# Nanobody designs against a bacterial bleomycin resistance protein

Target, bleomycin resistance protein: MRQTVIPQLRVLSAERSLPFYVDGLGFSVDWQHQFEPGFPLFLQITREGQTLFLTEHTGDCEVGGAVYLIVPDVDECHRRFRANGVTPTEAPHDTPWGSREMSVTDPDGNRLRFATDAD

Starting nanobody, numbered sequentially along the chain: QVQLVETGGGLVQAGGSLRLSCAASGNIDRFFSTGWYRQAPGKQRELVAAIDFFGFKAYADSVQGRFTISRDNAKNAVYLQMNSLTPEDTAVYFCNAKTQIKRTRVRAEKYWGQGTQVTVSS

Computed backbone of the complex, before any changes:
């Protein structure tokens, strides 16, 4: 299934944030843009078919955003993230509603919640 | 083949206003950003204002608050409203377009118009 909605998260510095997303969580940078050197960056990143925008632009969105990512095996995500030095804000746990969930927080306070559905 | 045509330049007194237009023709579906650069005699071409596919805008510090970029997608046109002009704004103004940037090693293609002269007298 092709993704038809791309969440956008505000980051204060792509230079600081990209190690977290790329080295920590396993995203790849698809492309990036800035009008000229010294202007804010805008990036598209993807991990296992799930795509996000990251923006340094002010006035578009603010830090402290959140995304919910459905994945096949959140415990495998946890093992990979820990191996890369990422400590979850909330480790994998079962919910009363039949999902298994983990949360990680980026350097600017954006929350990424990873979940495996019971279905 | 892409062509960019600027209009709206001319002579204006200091404190006045002008509106520049840039019309694009040809295969324009690939434009990621469009905008305006200017070049005064003896100086390098500099970014004045730009707008990208998502609507983000950039302005040079020297024009912030005085110039406004806008886009009309139906007409494939980009406009630069220039208010409170000073003689330091005198330059040839060029419309610019850049193609979609692909993966990290992709070089964007750039297209330039012929330029339109703006002269601000005191």

All structures and binding changes described here came from computational prediction, not from experimental observation.

## D52N/F54Y

The first design replaced an acid with an amide and added a hydroxyl to an aromatic ring, both in CDR2. The starting nanobody could not be placed reliably on the target, so D52 and F54 had no known partners. The pair was predicted to diminish binding and was dropped. Placement remained uncertain, leaving no contacts to explain why.

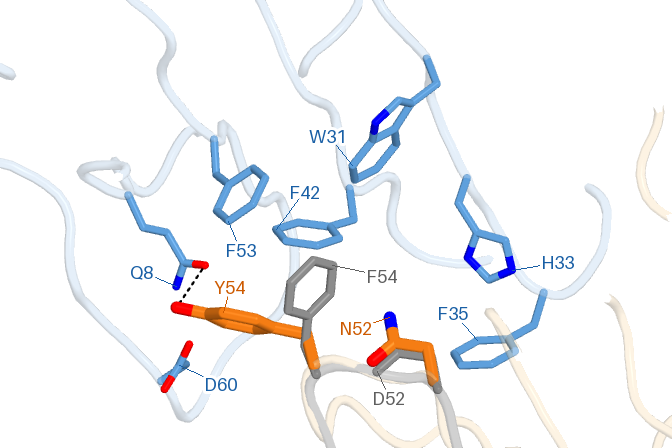
D52N/F54Y with target Q8, W31, H33, F35, F42, F53 and D60, showing old side chains in gray, new ones in orange and target residues in blue. The close-ups each come from a single predicted structure, whose polar contacts are dashed; the discussion ignores those that don't recur across predictions.

## D52I

Here the same CDR2 aspartate, its contacts still undefined, became a branched hydrophobic residue. This was expected to hurt, and D52 stayed. Again no dependable binding mode emerged to suggest a reason.

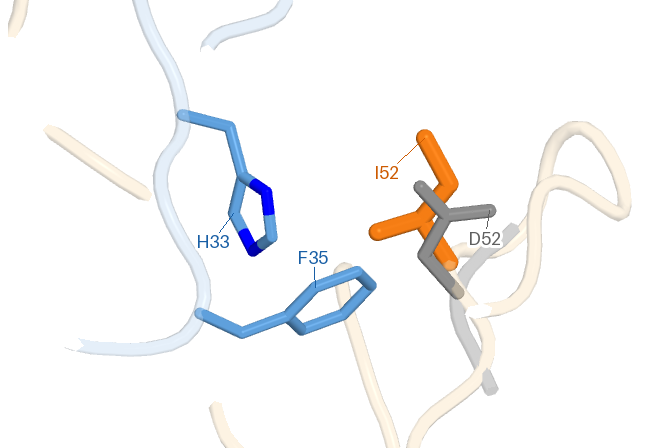
D52I with target H33 and F35.

## I51Y/F56T

This design added an aromatic ring at one CDR2 position and removed one at another, neither with established contacts. Predicted binding diminished, so the parent sequence was kept. The complex was still unresolved, and neither mutation could be singled out.

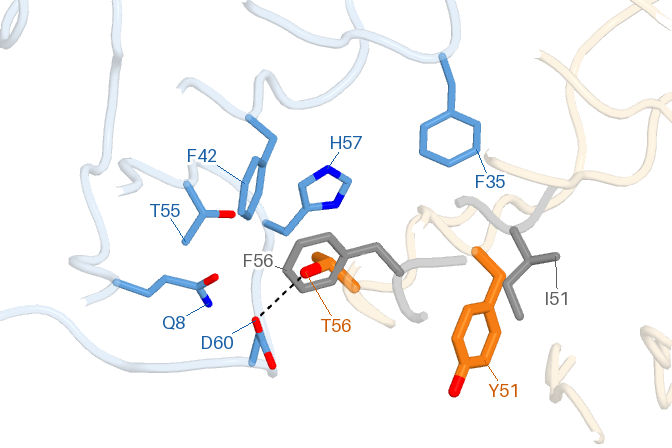
I51Y/F56T with target Q8, F35, F42, T55, H57 and D60.

## F56H

CDR2 residue F56, which had no reliable partners, was exchanged for a smaller, polar ring. The mutation was predicted to boost binding greatly, and this design became the parent sequence.

The nanobody now took up a well-defined position. H56 lay against target F35, F42, H57 and D60 and hydrogen-bonded to D60. Histidine probably suited this mix of aromatic and polar neighbors because it offers both a flat ring and hydrogen-bonding nitrogens. Phenylalanine has only the ring, and threonine only a polar group.

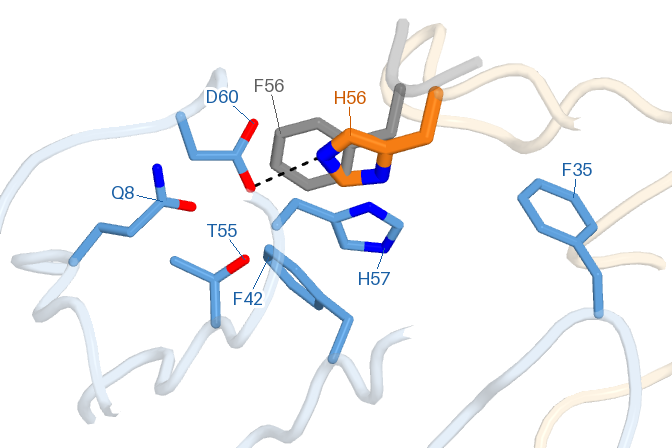
F56H with target Q8, F35, F42, T55, H57 and D60.

## F32R/S33H

In CDR1, F32 rested on target W31 and H33, while S33 hydrogen-bonded to target H33 and touched target F35. Changing them to arginine and histidine was expected to hurt, and the design was set aside.

R32 retained target H33 but lost W31. The new histidine touched target H33 and F35 without the serine's hydrogen bond. Either loss could have contributed.

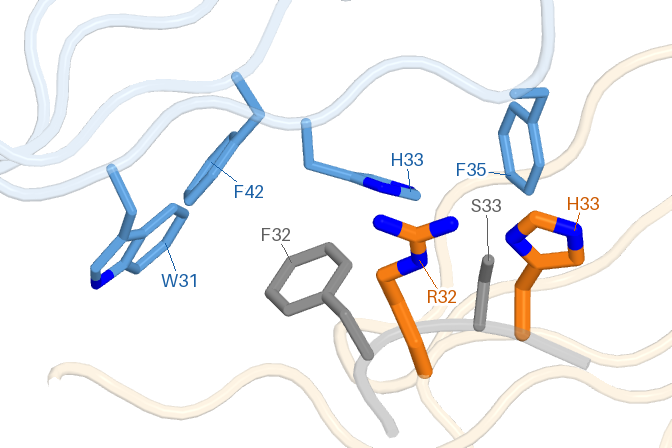
F32R/S33H with target W31, H33, F35 and F42.

## S33G

This mutation removed the serine side chain that bonded to target H33 and contacted F35. The model predicted diminished binding, so S33 was retained.

Glycine only grazed target H33, and framework residue L47 also lost its contact with target E36. The small hydroxyl apparently helped seat CDR1 against the target.

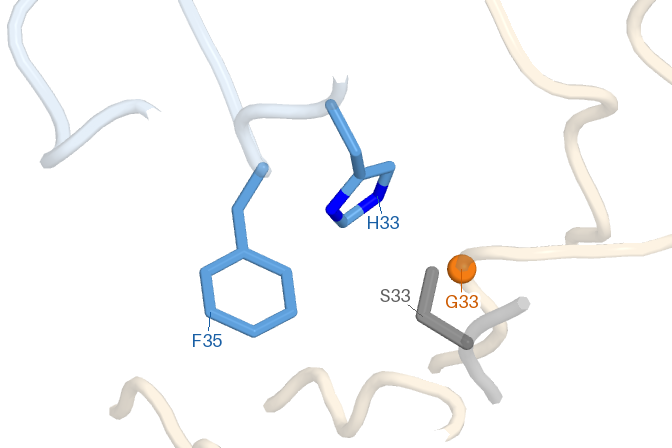
S33G with target H33 and F35.

## T104G

T104, in CDR3, had no persistent contact with the target. Replacing it with glycine was expected to help, and the mutation joined F56H in the parent sequence.

G104 made no lasting contact either, but neighboring R103 gained a salt bridge to target D30. Glycine allows backbone angles that threonine disfavors, which may have let the loop turn the arginine toward the acid.

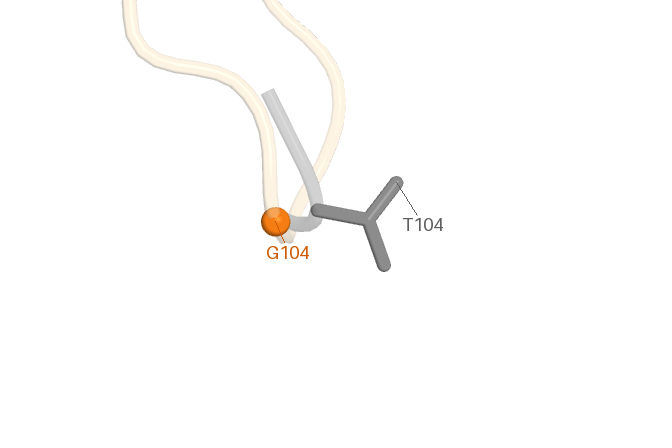
T104G, with no target residue close enough to be drawn.

## I101R

The backbone of CDR3 residue I101 hydrogen-bonded to the backbone of target Q32, in a β-strand. Arginine at this position was predicted to diminish binding and was not kept.

R101 had no stable target contact, and the salt bridge from R103 to target D30 disappeared. Although a backbone bond needs no particular side chain, β-branched isoleucine favors an extended conformation and may have held the loop in line with the strand.

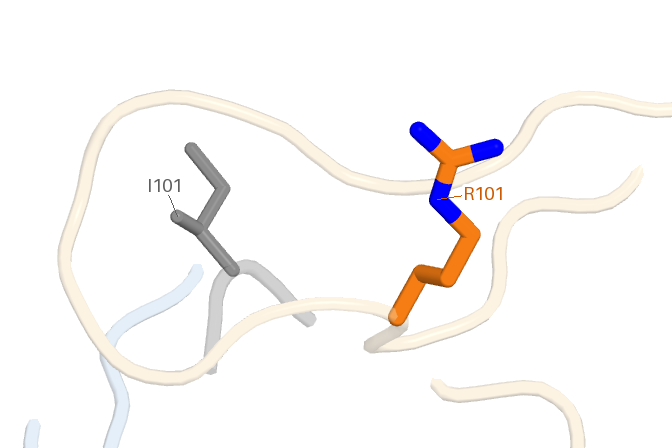
I101R, with the old binder laid onto the new pose and no target residue close enough to be drawn.

## F54R

CDR2 residue F54, nestled against target F42 and F53, was replaced with a long, positively charged side chain. The change was expected to hurt, and the parent sequence stood.

R54 still reached both rings and added a hydrogen bond to target Q8, while the nanobody's own F53 picked up target W31. However, CDR3 lost its backbone bonds from I101 to target Q32 and from R103 to target D30, along with the R103 salt bridge. The local gains seemingly came with a shift that cost more along the strand.

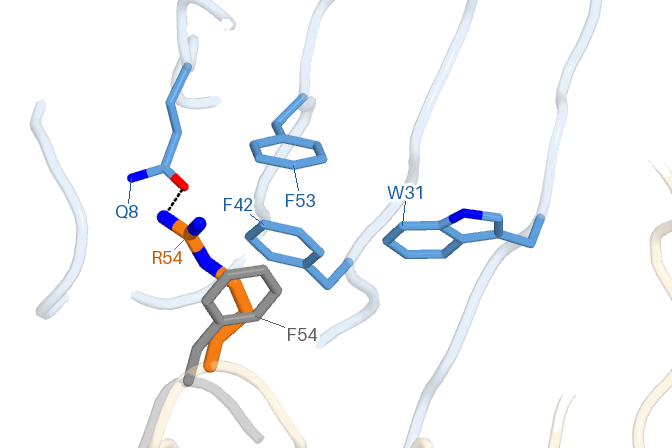
F54R with target Q8, W31, F42 and F53.

## F32V

This design put a smaller hydrophobic residue in place of the CDR1 ring that contacted target W31 and H33. Binding was predicted to diminish, so F32 remained.

Like arginine earlier, valine touched target H33 but not W31. The I101 backbone bond to target Q32 and the R103 salt bridge to target D30 were also lost. Phenylalanine's broad ring was probably needed to span both aromatic neighbors.

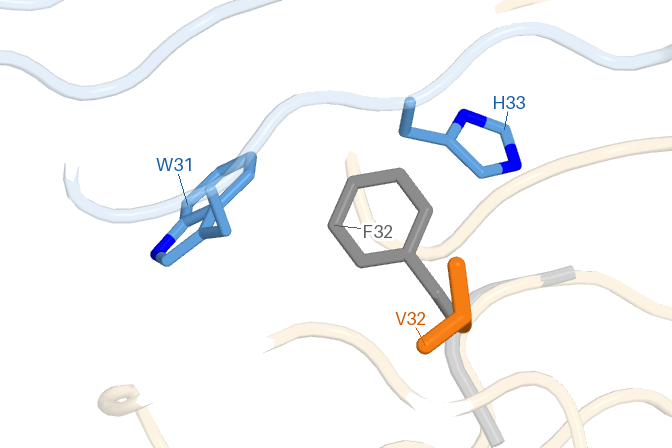
F32V with target W31 and H33.

## F54M

Methionine offered a flexible, uncharged alternative to the F54 ring that sat against target F42 and F53. It was expected to hurt and was discarded.

M54 kept both partners, and nanobody F53 again gained target W31. Elsewhere, S33 lost its hydrogen bond to target H33, Q100 left target W31, and I101 lost its backbone bond to target Q32. Hydrophobicity alone seemed insufficient, suggesting that phenylalanine's shape helped keep the other loops aligned.

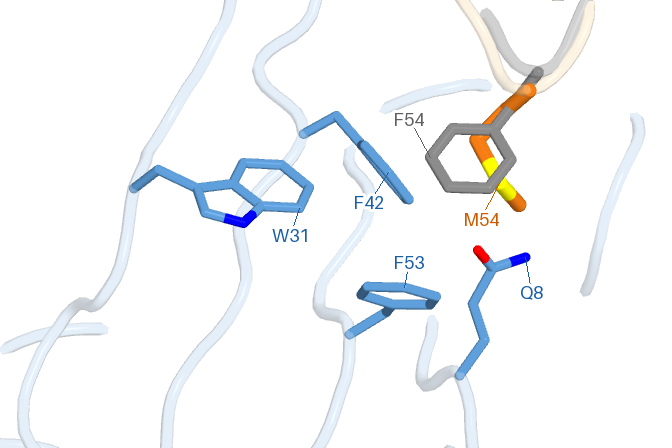
F54M with target Q8, W31, F42 and F53.

## Q100P/K102Y

In CDR3, Q100 lay on target W31, while K102 only brushed target D30 and W31. Proline and tyrosine together were predicted to boost binding, and both entered the parent sequence.

P100 and Y102 each rested against target W31. Both rings can sit well on tryptophan, and proline may also have stiffened the loop. Neither mutation was tried alone, so their contributions could not be separated.

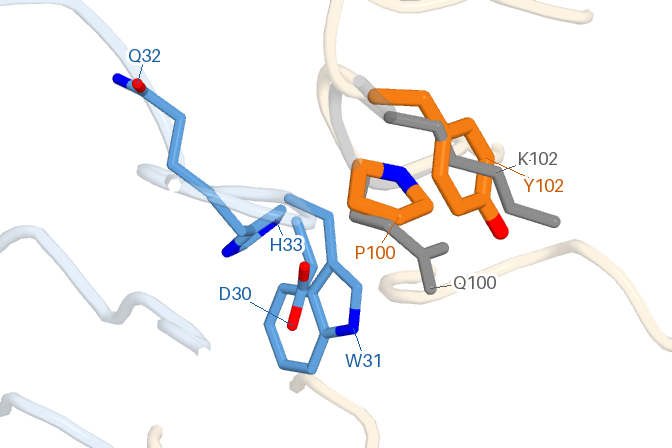
Q100P/K102Y with target D30, W31, Q32 and H33.

## K57T/R105E

These mutations replaced K57, a CDR2 residue in marginal contact with target F35, and R105, a CDR3 residue with no consistent partner. Predicted binding was essentially unchanged, and the pair was not adopted.

T57 still only skimmed target F35, and E105 found no steady partner. Both positions appeared too peripheral for their charge to matter much.

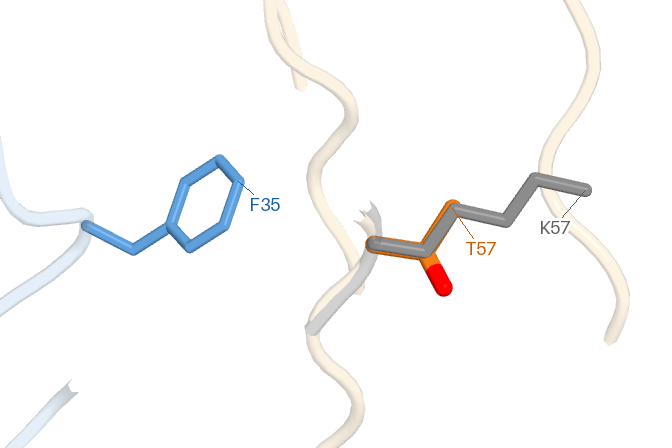
K57T with target F35.

## S33Y/F54W

Larger aromatics replaced CDR1 S33, which bonded to target H33 and touched F35, and CDR2 F54, which contacted target F42 and F53. The combination was expected to hurt severely and was rejected.

Y33 touched the same residues but lacked the hydrogen bond. W54 kept target F42 and traded F53 for W31. In CDR3, K98 lost its hydrogen bond to the target F35 backbone, P100 left target W31, and I101 lost its bond to target Q32. The added bulk may have displaced the nanobody, though neither mutation could be blamed individually.

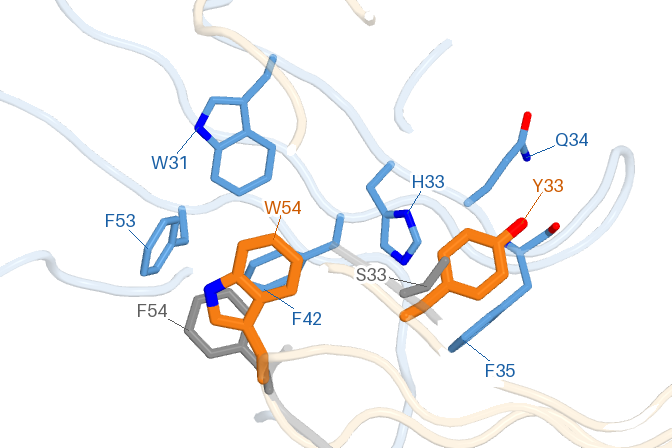
S33Y/F54W with target W31, H33, Q34, F35, F42 and F53.

## K57T

This design changed only K57, the CDR2 lysine that grazed target F35. It was expected to make little difference, and the parent sequence was retained. Threonine made the same glancing contact, which suggested that the earlier K57T/R105E result had not concealed large opposing effects.

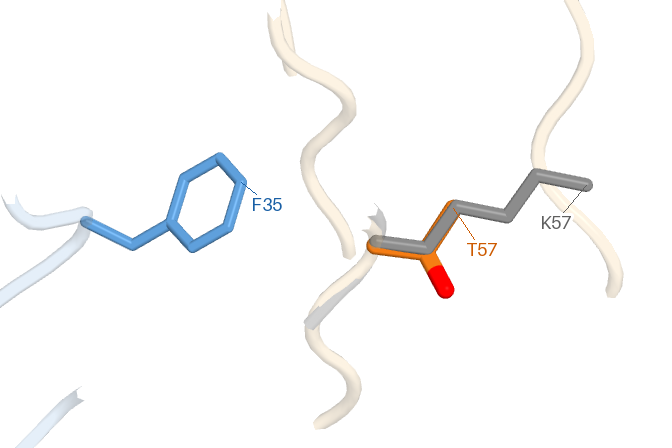
K57T with target F35.

## The resulting nanobody

The best design carried F56H/Q100P/K102Y/T104G. It had a confidently modelled interface and was predicted to bind far better than the starting nanobody.

Final sequence: QVQLVETGGGLVQAGGSLRLSCAASGNIDRFFSTGWYRQAPGKQRELVAAIDFFGHKAYADSVQGRFTISRDNAKNAVYLQMNSLTPEDTAVYFCNAKTPIYRGRVRAEKYWGQGTQVTVSS

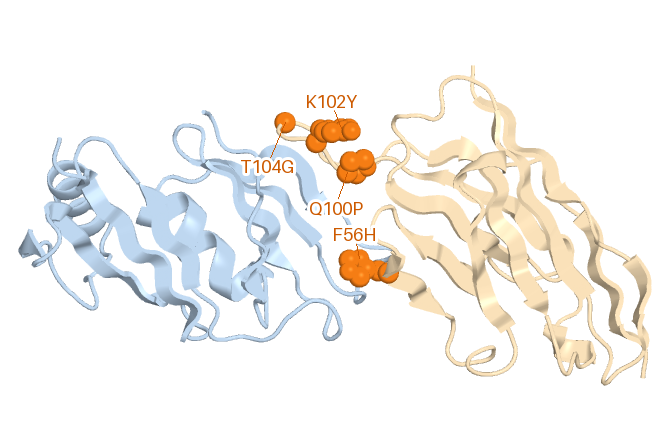
The whole final complex, with the target in pale blue, the nanobody in pale orange and side chains that differ from the start as orange spheres.

## What this target wants from a binder

The predictions favored a binder that covered the target's aromatic residues while satisfying nearby polar groups. The largest gain came from histidine at binder position 56, among target F35, F42, H57 and D60. Phenylalanine was preferred at binder 54, against target F42 and F53, and at binder 32, across target W31 and H33. Binder 33 favored a small serine that hydrogen-bonded to target H33.

CDR3 did best aligned with the target strand, with backbone bonds from I101 to target Q32 and from R103 to target D30. P100 and Y102 covered target W31, and glycine was favored just beyond them at 104. In the final model, K98 bonded to the target F35 backbone and formed a salt bridge with target E36. Framework Y37 hydrogen-bonded to that same acid, while L47, A50, D52 and A58 lined the target loop containing F35, E36 and F39.

The predictions argued against replacing binder F32, F54 or I101 with the residues tried, removing or enlarging the S33 side chain, and substituting D52, although that position was probed only before a reliable pose emerged. Binder positions 57 and 105 appeared tolerant. Above all, they disfavored mutations that pulled CDR3 off the target strand, even when new contacts formed elsewhere.